# Reading a nanobody interface on Shewanella TonB

## The surface the binder covers

The surface in question is a mostly greasy patch, formed by the target's last strand, a nearby helix and the loops beside them. The target is the energy transducer TonB from Shewanella, perhaps only one domain of it. TonB proteins pass energy from the inner membrane to transporters in the outer membrane. The binder is a nanobody, which reaches this patch with its three CDR loops. All structures and binding effects described here are calculated; none has been measured.

Target sequence: MLKQPAMKISASELSRYWLPVSDSYQFEIDESLPAKGYVEARYLIDSEGRVHKVTFTSMTDPQWGEVVREMLAQYQYTPSAYNTKLIPVWVSNEFTLTK

Starting binder sequence: QVQLQESGGGLVQAGGSLRLSCAASGGTFNLNVMGWFRQAPGKEREFVAASNWFLGSTYYADSVRGRFTISRDNAKNTVYLEMNSLKPEDTAVYYCAATRTISLRGDRPEDYDFWGQGTQVTVSS

Structure prediction before any mutation:
């Protein structure tokens, strides 16, 4: 949970504050998934670098929304050199996807 | 505007090794897939390998699986291709490619938005 107010940022600003841990993530491709997808999402990265509160503002198919939700749930972030105060962030991001 | 710069190509004896690098610059946020394609004279451009940052996975053409290794440095927006046990049929211009589209397989050139100029790899017998 938040211990301080979160800053609202765009996806292009994310690396200024939080950097993803580079790791292998587990995901299975469902054969019924549409060939192409688009998802707009808003989510919180807390002061421990964990993703919470994923909300979709647009998506072409709920299955693609679930792909994005599952991916974000596996992400862990570490603070950048610029984020010494561990400022939590709300990120608005868009995902264009193909199977 | 994203620009891709390949380096590390050259002439090598069959059975040898070579390491290619591709650095991305200019608006590189969320380059979700980076990969390598190659084109030999008189042939169509073919997929070699891709690194999918979204899934944390790698993907290889059957012809290079087990001999080539793709890796990525996300902080530098750089992708590498370590090529081992090189064969004369690996001779080609190697192209780096990148996209913000999350292509789950990464093996289709039409999914890539940005392309490098290419670097020549020549494997002599």
């Amino acid at each position: 949970m938040l211990k301080q107010p979160a800053m609202k940022i765009s996806a292009s600003e994310l690396s200024r504050y939080w950097l993803p841990v580079s790791d292998s993530y587990q995901f299975e491709i469902d054969e019924s998934l549409p060939a192409k997808g688009y998802v707009e999402a808003r989510y919180l990265i807390d002061s421990e670098g964990r993703v919470h509160k994923v909300t979709f503002t647009s998506m072409t198919d709920p299955q693609w929304g679930e792909v994005v939700r599952e991916m974000l749930a596996q992400y862990q972030y570490t603070p950048s050199a610029y984020n010494t105060k561990l400022i939590p962030v709300w990120v608005s991001n868009e995902f264009t996807l193909t199977k | 505007q994203v620009q891709l710069q390949e380096s590390g190509g050259g002439l090598v004896q069959a059975g040898g090794s070579l390491r290619l690098s591709c650095a991305a610059s200019g608006g590189t946020f969320n380059l979700n897939v980076m990969g390598w394609f190659r084109q030999a004279p008189g042939k169509e451009r073919e997929f070699v390998a891709a690194s999918n940052w979204f899934l944390g996975s790698t993907y290889y053409a059957d012809s290079v699986r087990g001999r080539f290794t793709i890796s990525r440095d996300n902080a530098k927006n750089t992708v590498y291709l370590e090529m081992n046990s090189l064969k004369p049929e690996d001779t080609a211009v190697y192209y780096c490619a990148a996209t913000r589209t999350i292509s789950l397989r990464g093996d289709r050139p039409e999914d890539y938005d940005f392309w490098g100029q290419g670097t020549q790899v020549t494997v002599s017998s």

Residues are numbered sequentially along each chain. In the starting model, binder CDR3 runs along the target's last strand: the backbones of I102 and L104 hydrogen-bond with the backbones of T96 and T98. Binder CDR2 covers the helix and loops, with F54 against V68, M71 and F95. Binder F29, in CDR1, sits on target S12. Each trial below changes two binder residues in the best design so far.

## The T98 end of the strand and the CDR2 tip

Trial 1 makes S103R/R108Y, both in binder CDR3. S103 hydrogen-bonds to target T98, while R108 only grazes T98 and K99. The pair is predicted to impair binding, so the starting design remains the best design so far. The model finds no reliable placement for either new side chain. One plausible reason is that a long, charged arginine is a poor stand-in for a small serine beside T98, but the trial can't separate the two mutations.

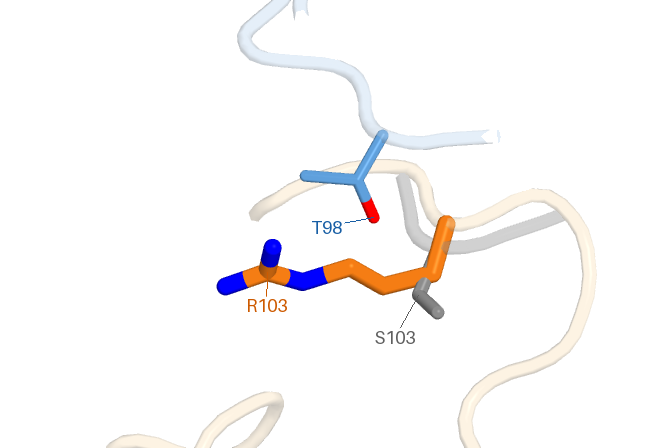
Close-up of S103R laid onto the earlier design's pose, with the old side chain in gray, the new one in orange and target residue T98 in blue. These views use one predicted model apiece and draw its polar contacts as dashes; the text counts only contacts that most of the models share.

Trial 2 combines F54L in CDR2 with S103D in CDR3. F54 packs against target V68, M71 and F95, and S103 has its hydrogen bond to T98. This variant ranks worse than the starting design, which is kept. Neither new residue has a dependable predicted position. Leucine is smaller than phenylalanine and lacks its ring, which may weaken the greasy contact, though S103D could equally be responsible.

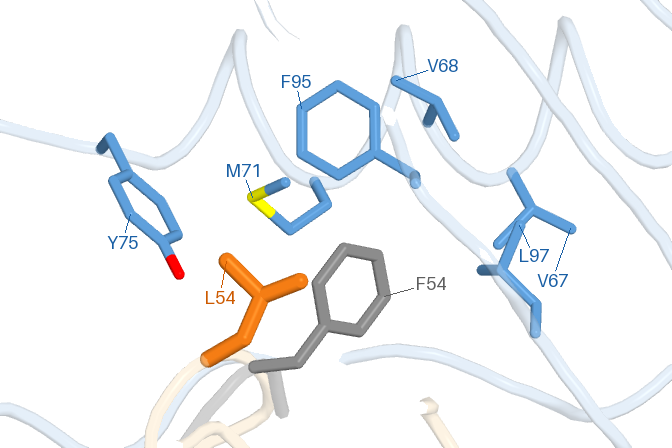
Close-up of F54L laid onto the earlier design's pose, with target residues V67, V68, M71, Y75, F95 and L97.

Trial 3 is N30G/L55Y. In CDR1, N30 makes slight contact with target A11 and N93; in CDR2, L55 packs on target F27. Together the mutations are computed to be unfavorable, and the starting design still leads. The predicted complex is too uncertain to give contacts for G30 or Y55. Glycine removes a polar side chain near N93, which may contribute, but the effect of L55Y is not isolated.

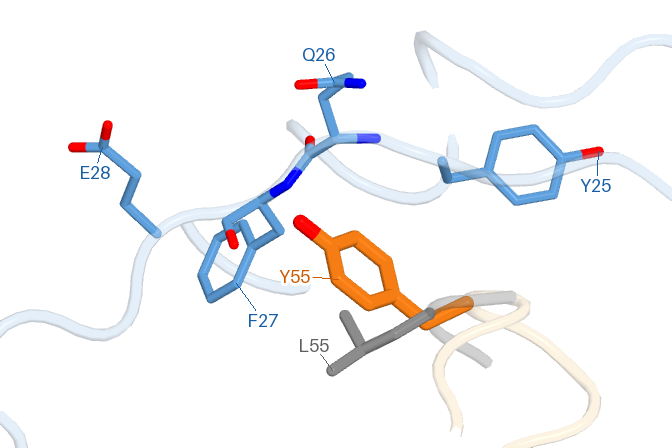
Close-up of L55Y laid onto the earlier design's pose, with target residues Y25, Q26, F27 and E28.

## CDR3 along the target's last strand

Trial 4 makes I102R/L104T. The I102 side chain lies against target F95 and L97, and L104 packs on I29, W64 and K99; both also use their backbones to pair with the strand. Predicted affinity decreases, so the starting design is retained. No trustworthy contacts emerge for the new pair. Putting a charge at 102 and a smaller, polar residue at 104 probably suits these hydrophobic neighbors badly.

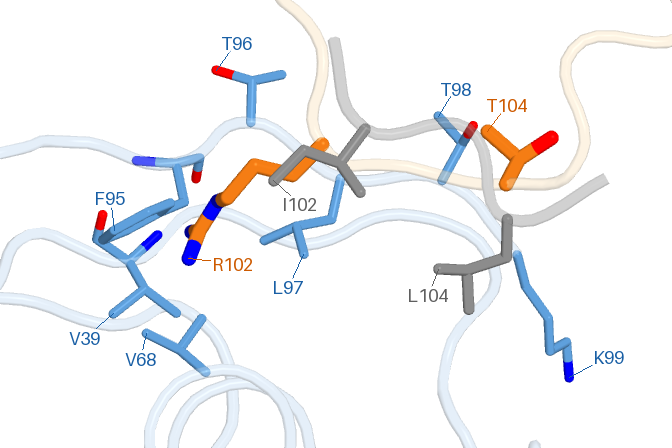
Close-up of I102R/L104T laid onto the earlier design's pose, with target residues including F95, T96, L97, T98 and K99.

Trial 5 is N30L/I102M. N30 lightly touches target A11 and N93, and I102 fills its place against F95 and L97. The double mutation is predicted to destabilize the complex, leaving the starting design in front. Where L30 and M102 would sit is unclear. Methionine is still hydrophobic, so lost greasiness at 102 is not an obvious explanation; replacing polar N30 with leucine near N93 may matter more.

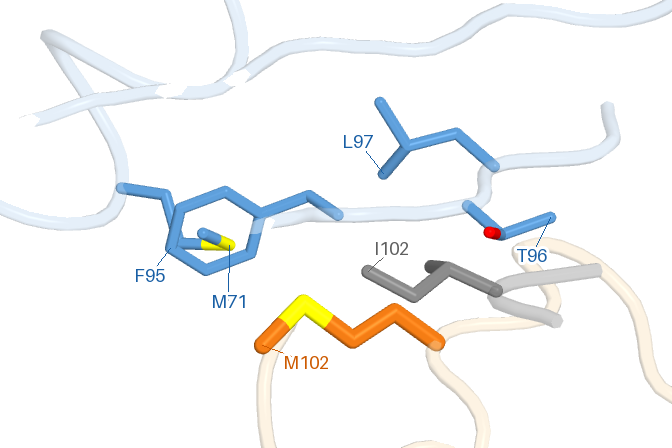
Close-up of I102M, with target residues M71, F95, T96 and L97.

Trial 6 pairs T101G with L104I, again in CDR3. T101 packs on target T96, L97 and T98, next to L104 with its contacts to I29, W64 and K99. This version ranks worse, and the starting design is carried on. The model does not commit to a position for G101 or I104. Glycine has no side chain to pack on the strand, a likely cost, whereas isoleucine is close to leucine in size and greasiness and its part is harder to read.

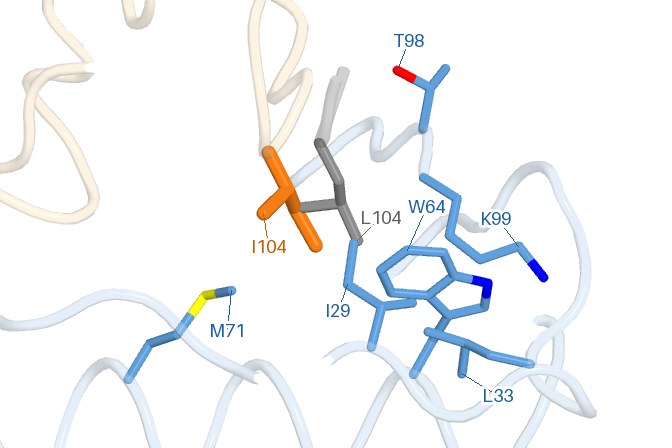
Close-up of L104I, with target residues I29, L33, W64, M71, T98 and K99.

Trial 7 tests F29A/I102K. F29 packs on target S12 from CDR1, and I102 sits on F95 and L97 from CDR3. The combination is predicted to impair binding, so the starting design keeps its place. Its contacts cannot be assigned with confidence. Lysine brings a positive charge to a hydrophobic spot, which is probably unhelpful, but alanine also removes the ring at 29.

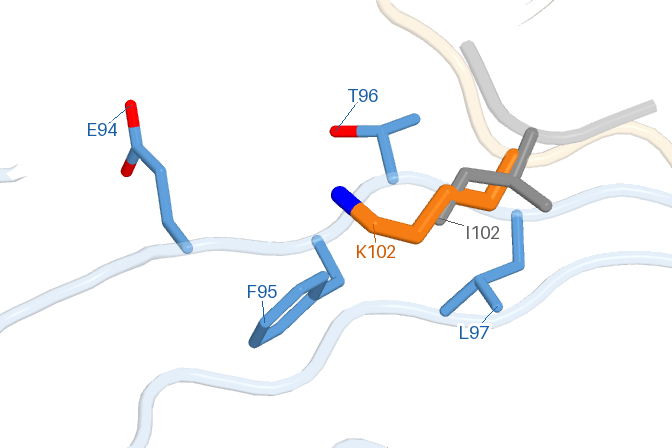
Close-up of I102K laid onto the earlier design's pose, with target residues E94, F95, T96 and L97.

Trial 8 makes R100Y/I102N. R100 has only a marginal contact with target T96, while I102 has both its side-chain packing and its backbone pairing. Predicted affinity decreases again, and the starting design stays the reference. The variant gives no clear picture of either new residue. Asparagine is polar where isoleucine meets F95 and L97, a likely mismatch, although R100Y cannot be ruled out as a cause.

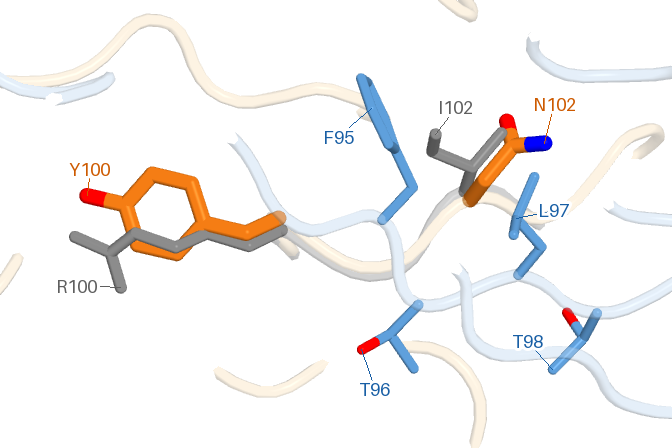
Close-up of I102N/R100Y laid onto the earlier design's pose, with target residues F95, T96, L97 and T98.

## CDR2 over P20 and Y75, with CDR3 alongside

Trial 9 is W53Y/R108E. W53, in CDR2, packs on target P20 and Y75; R108, in CDR3, grazes T98 and K99. The pair is computed to be unfavorable, and the starting design is not replaced. No firm contacts are predicted for Y53 or E108. Simple chemistry does not settle this one: tyrosine is still aromatic, and an acid near K99 might even look attractive on charge alone.

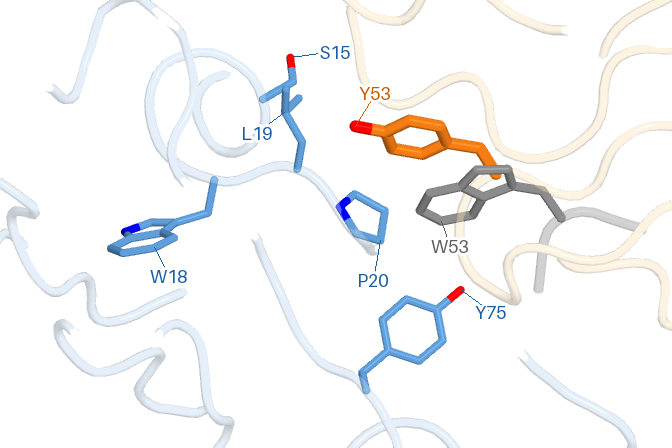
Close-up of W53Y, with target residues S15, W18, L19, P20 and Y75.

Trial 10 turns two neighboring CDR2 aromatics into arginines, W53R/F54R. W53 covers target P20 and Y75, and F54 covers V68, M71 and F95. The variant is predicted to destabilize the complex, so the starting design remains the best design so far. Neither arginine settles into a credible position. Two positive charges in place of two large rings likely fit poorly with this hydrophobic surface.

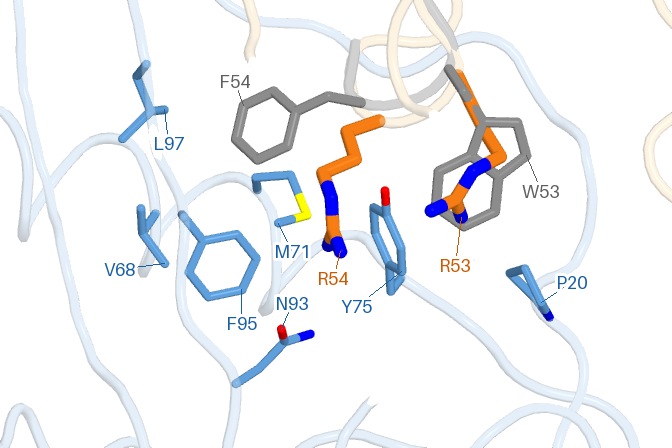
Close-up of F54R/W53R laid onto the earlier design's pose, with target residues including P20, V68, M71, Y75, F95 and L97.

Trial 11 returns to CDR3 with T101S/S103G. T101 packs on target T96, L97 and T98, and S103 hydrogen-bonds to T98. The result ranks worse, and the starting design is kept. The new residues have no well-defined contacts. Both mutations trim the side chain, and glycine has no hydroxyl to offer T98, so lost contact is a reasonable guess.

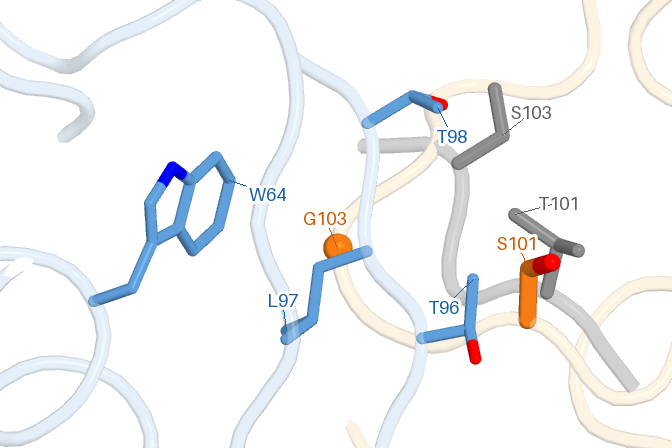
Close-up of T101S/S103G laid onto the earlier design's pose, with target residues W64, T96, L97 and T98.

## CDR1 by S12, CDR2 by F27

Trial 12 is F29Y/W53L. F29 packs on target S12, and W53 packs on P20 and Y75. Predicted affinity increases by a large margin, and this variant becomes the best design so far. Y29 now packs on both A11 and S12. L53 packs on P20 and S22, and its backbone hydrogen-bonds to Y75. Elsewhere, the backbone of binder G56 pairs with that of S24, and the side chain of framework residue N74 hydrogen-bonds to S22 and to the backbone of P20. The smaller leucine may let CDR2 sit better here, but the gain belongs to the pair.

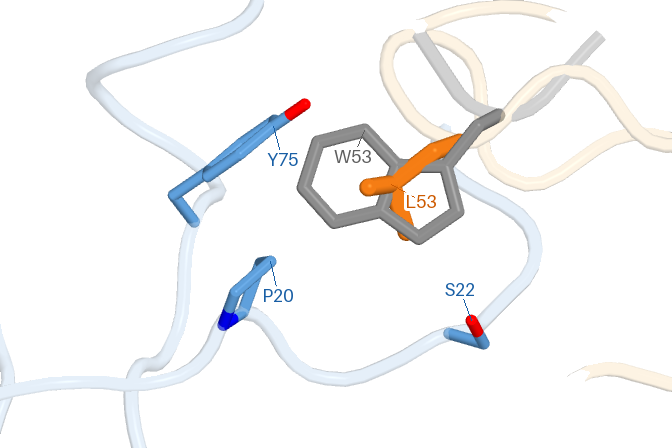
Close-up of W53L, with target residues P20, S22 and Y75.

Trial 13 builds on that design with N52E/L55W, both in CDR2. N52 has no steady contact with the target. L55 packs on target F27 and M71, and its backbone pairs with that of Y25. The two mutations are together predicted to stabilize the complex strongly, and they are carried forward. E52 still has no steady target contact, while W55 packs on F27, I29, W64, V67 and M71. F54 also gains V67 and L97, and N74 now packs on P20. There are losses too: L53 no longer packs on P20, G56 loses its pairing with S24, and T101 loses L97. Tryptophan's large aromatic surface probably accounts for its wider contact, though E52 is not tested separately.

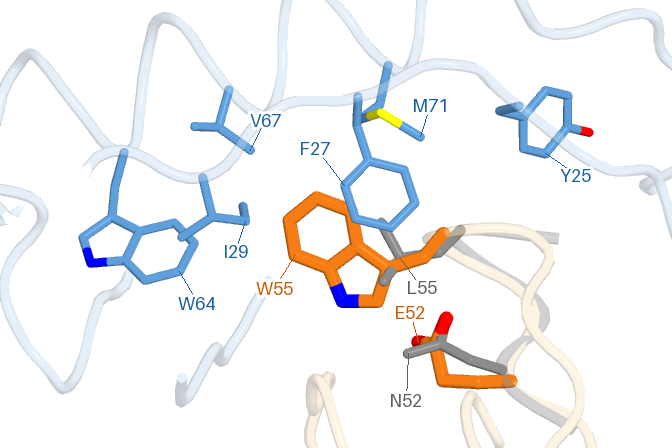
Close-up of L55W/N52E, with target residues Y25, F27, I29, W64, V67 and M71.

Trial 14 makes F54L/T101I. F54 now packs on target V67, V68, M71, F95 and L97, with a backbone hydrogen bond to Y75; T101 packs on T96 and T98. The variant ranks far worse, so the design with E52 and W55 is retained. The predicted pose is not reliable enough to place L54 or I101. As before, leucine offers less surface than phenylalanine, which may hurt, but T101I changes at the same time.

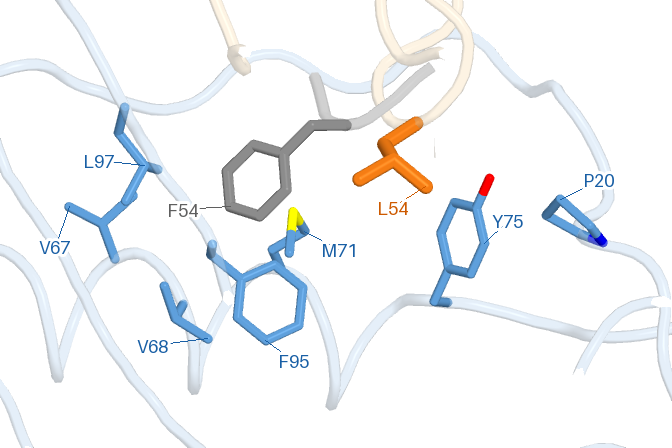
Close-up of F54L, with target residues including V67, V68, M71, Y75, F95 and L97.

Trial 15 is Y29R/W55M. Y29 packs on target A11 and S12, and W55 spans F27, I29, W64, V67 and M71. This pair is computed to be highly unfavorable, and the best design so far is unchanged. No dependable contacts remain to describe. Methionine is hydrophobic but has no ring and less surface than tryptophan, a probable handicap, while the charge at 29 may add its own cost.

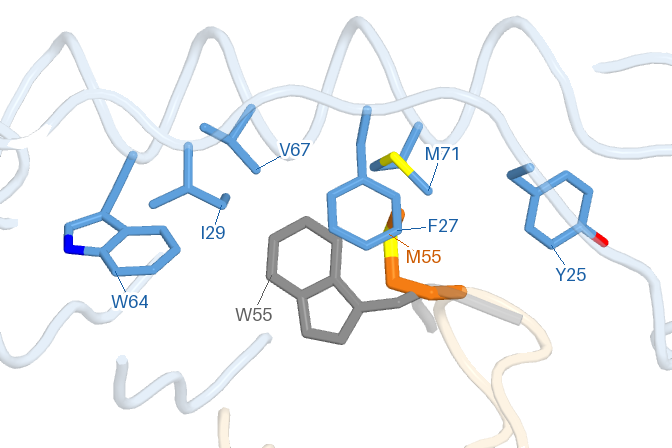
Close-up of W55M laid onto the earlier design's pose, with target residues Y25, F27, I29, W64, V67 and M71.

## S57, I102 and the outer part of CDR3

Trial 16 combines S57N in CDR2 with I102M in CDR3. S57 makes only a glancing contact with target F27; I102 packs on F95 and L97 and pairs with the backbones of T96 and T98. The complex is predicted to be strongly destabilized, and the mutations are dropped. The model leaves both N57 and M102 unresolved. I102M also appears in trial 5, with a different partner and a poor result, so isoleucine's shape may matter here, but neither trial isolates it.

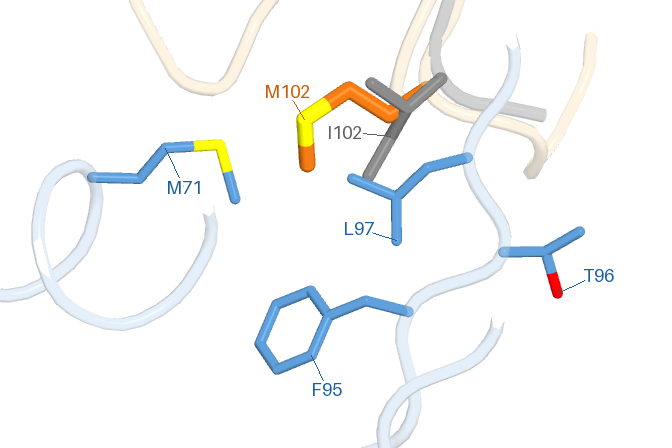
Close-up of I102M, with target residues M71, F95, T96 and L97.

Trial 17 is S57T/D111I. S57 sits at the edge of target F27, and D111, in CDR3, has no steady target contact. The pair is predicted to improve binding, and it becomes the best design so far. T57 still only skims F27, and I111 still makes no steady contact. S103 regains a hydrogen bond to T98, while T101 loses its packing on T96 and T98, and L104 loses K99. These mixed changes do not explain the gain.

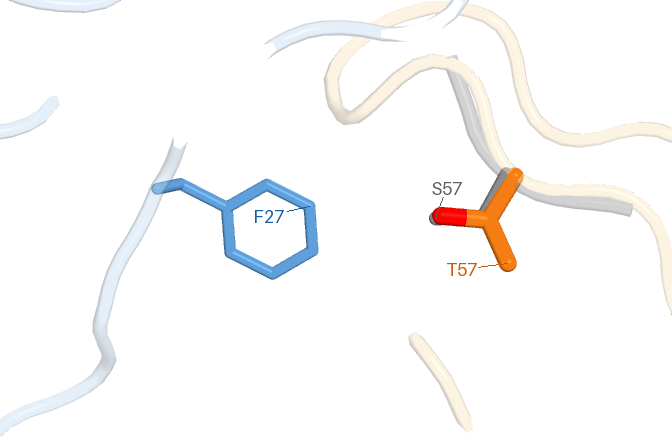
Close-up of S57T, with target residue F27.

Final binder sequence: QVQLQESGGGLVQAGGSLRLSCAASGGTYNLNVMGWFRQAPGKEREFVAASELFWGTTYYADSVRGRFTISRDNAKNTVYLEMNSLKPEDTAVYYCAATRTISLRGDRPEIYDFWGQGTQVTVSS

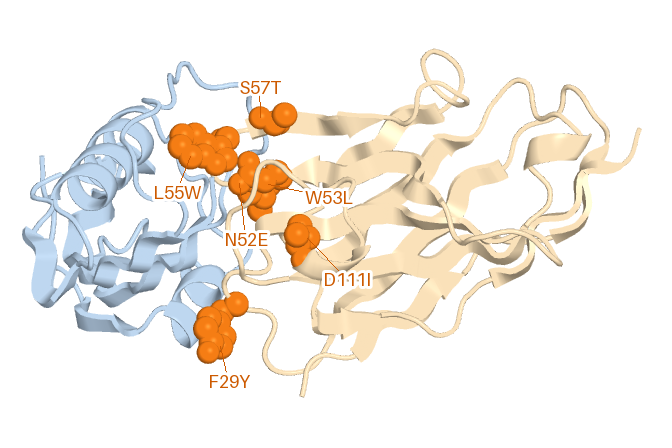
The whole final complex, with the target in pale blue, the binder in pale orange and the side chains that differ from the start as orange spheres.

## What this target wants from a binder

The design from trial 17 is the overall best, and it ranks far better than the start. It carries F29Y, N52E, W53L, L55W, S57T and D111I.

The predictions favor a hydrophobic core in binder CDR2. Position 54 carries phenylalanine against V67, V68, M71, F95 and L97, and every variant with leucine or arginine there ranks worse. Position 55 favors tryptophan, which reaches F27, I29, W64, V67 and M71; variants with tyrosine or methionine do poorly. At 53, leucine appears in a strong gain, while tyrosine and arginine appear in losses. All of these came with partner mutations, so the preferences are likely rather than proven, even within the model.

In CDR3, the predictions favor isoleucine at 102, packed on F95 and L97 with its backbone paired to T96 and T98. Arginine, lysine, asparagine and methionine all appear there in losing pairs. Keeping leucine at 104, near F27 and I29, and a small serine at 103, bonded to T98, is also the safer choice. Threonine at 101 has no listed contact in the final model, yet no replacement tried there helps.

Around the edge, tyrosine at 29 suits A11 and S12, and polar residues do useful work: N30 hydrogen-bonds to N93 and to the backbone of E94, and N74 to S22 and the backbone of P20. N74 is never mutated, so its importance is inferred from contacts alone. The benefit of E52, T57 and I111 is not explained by direct contacts.

What the predictions advise against is placing charge on the hydrophobic patch, or trimming the large side chains at 54 and 55.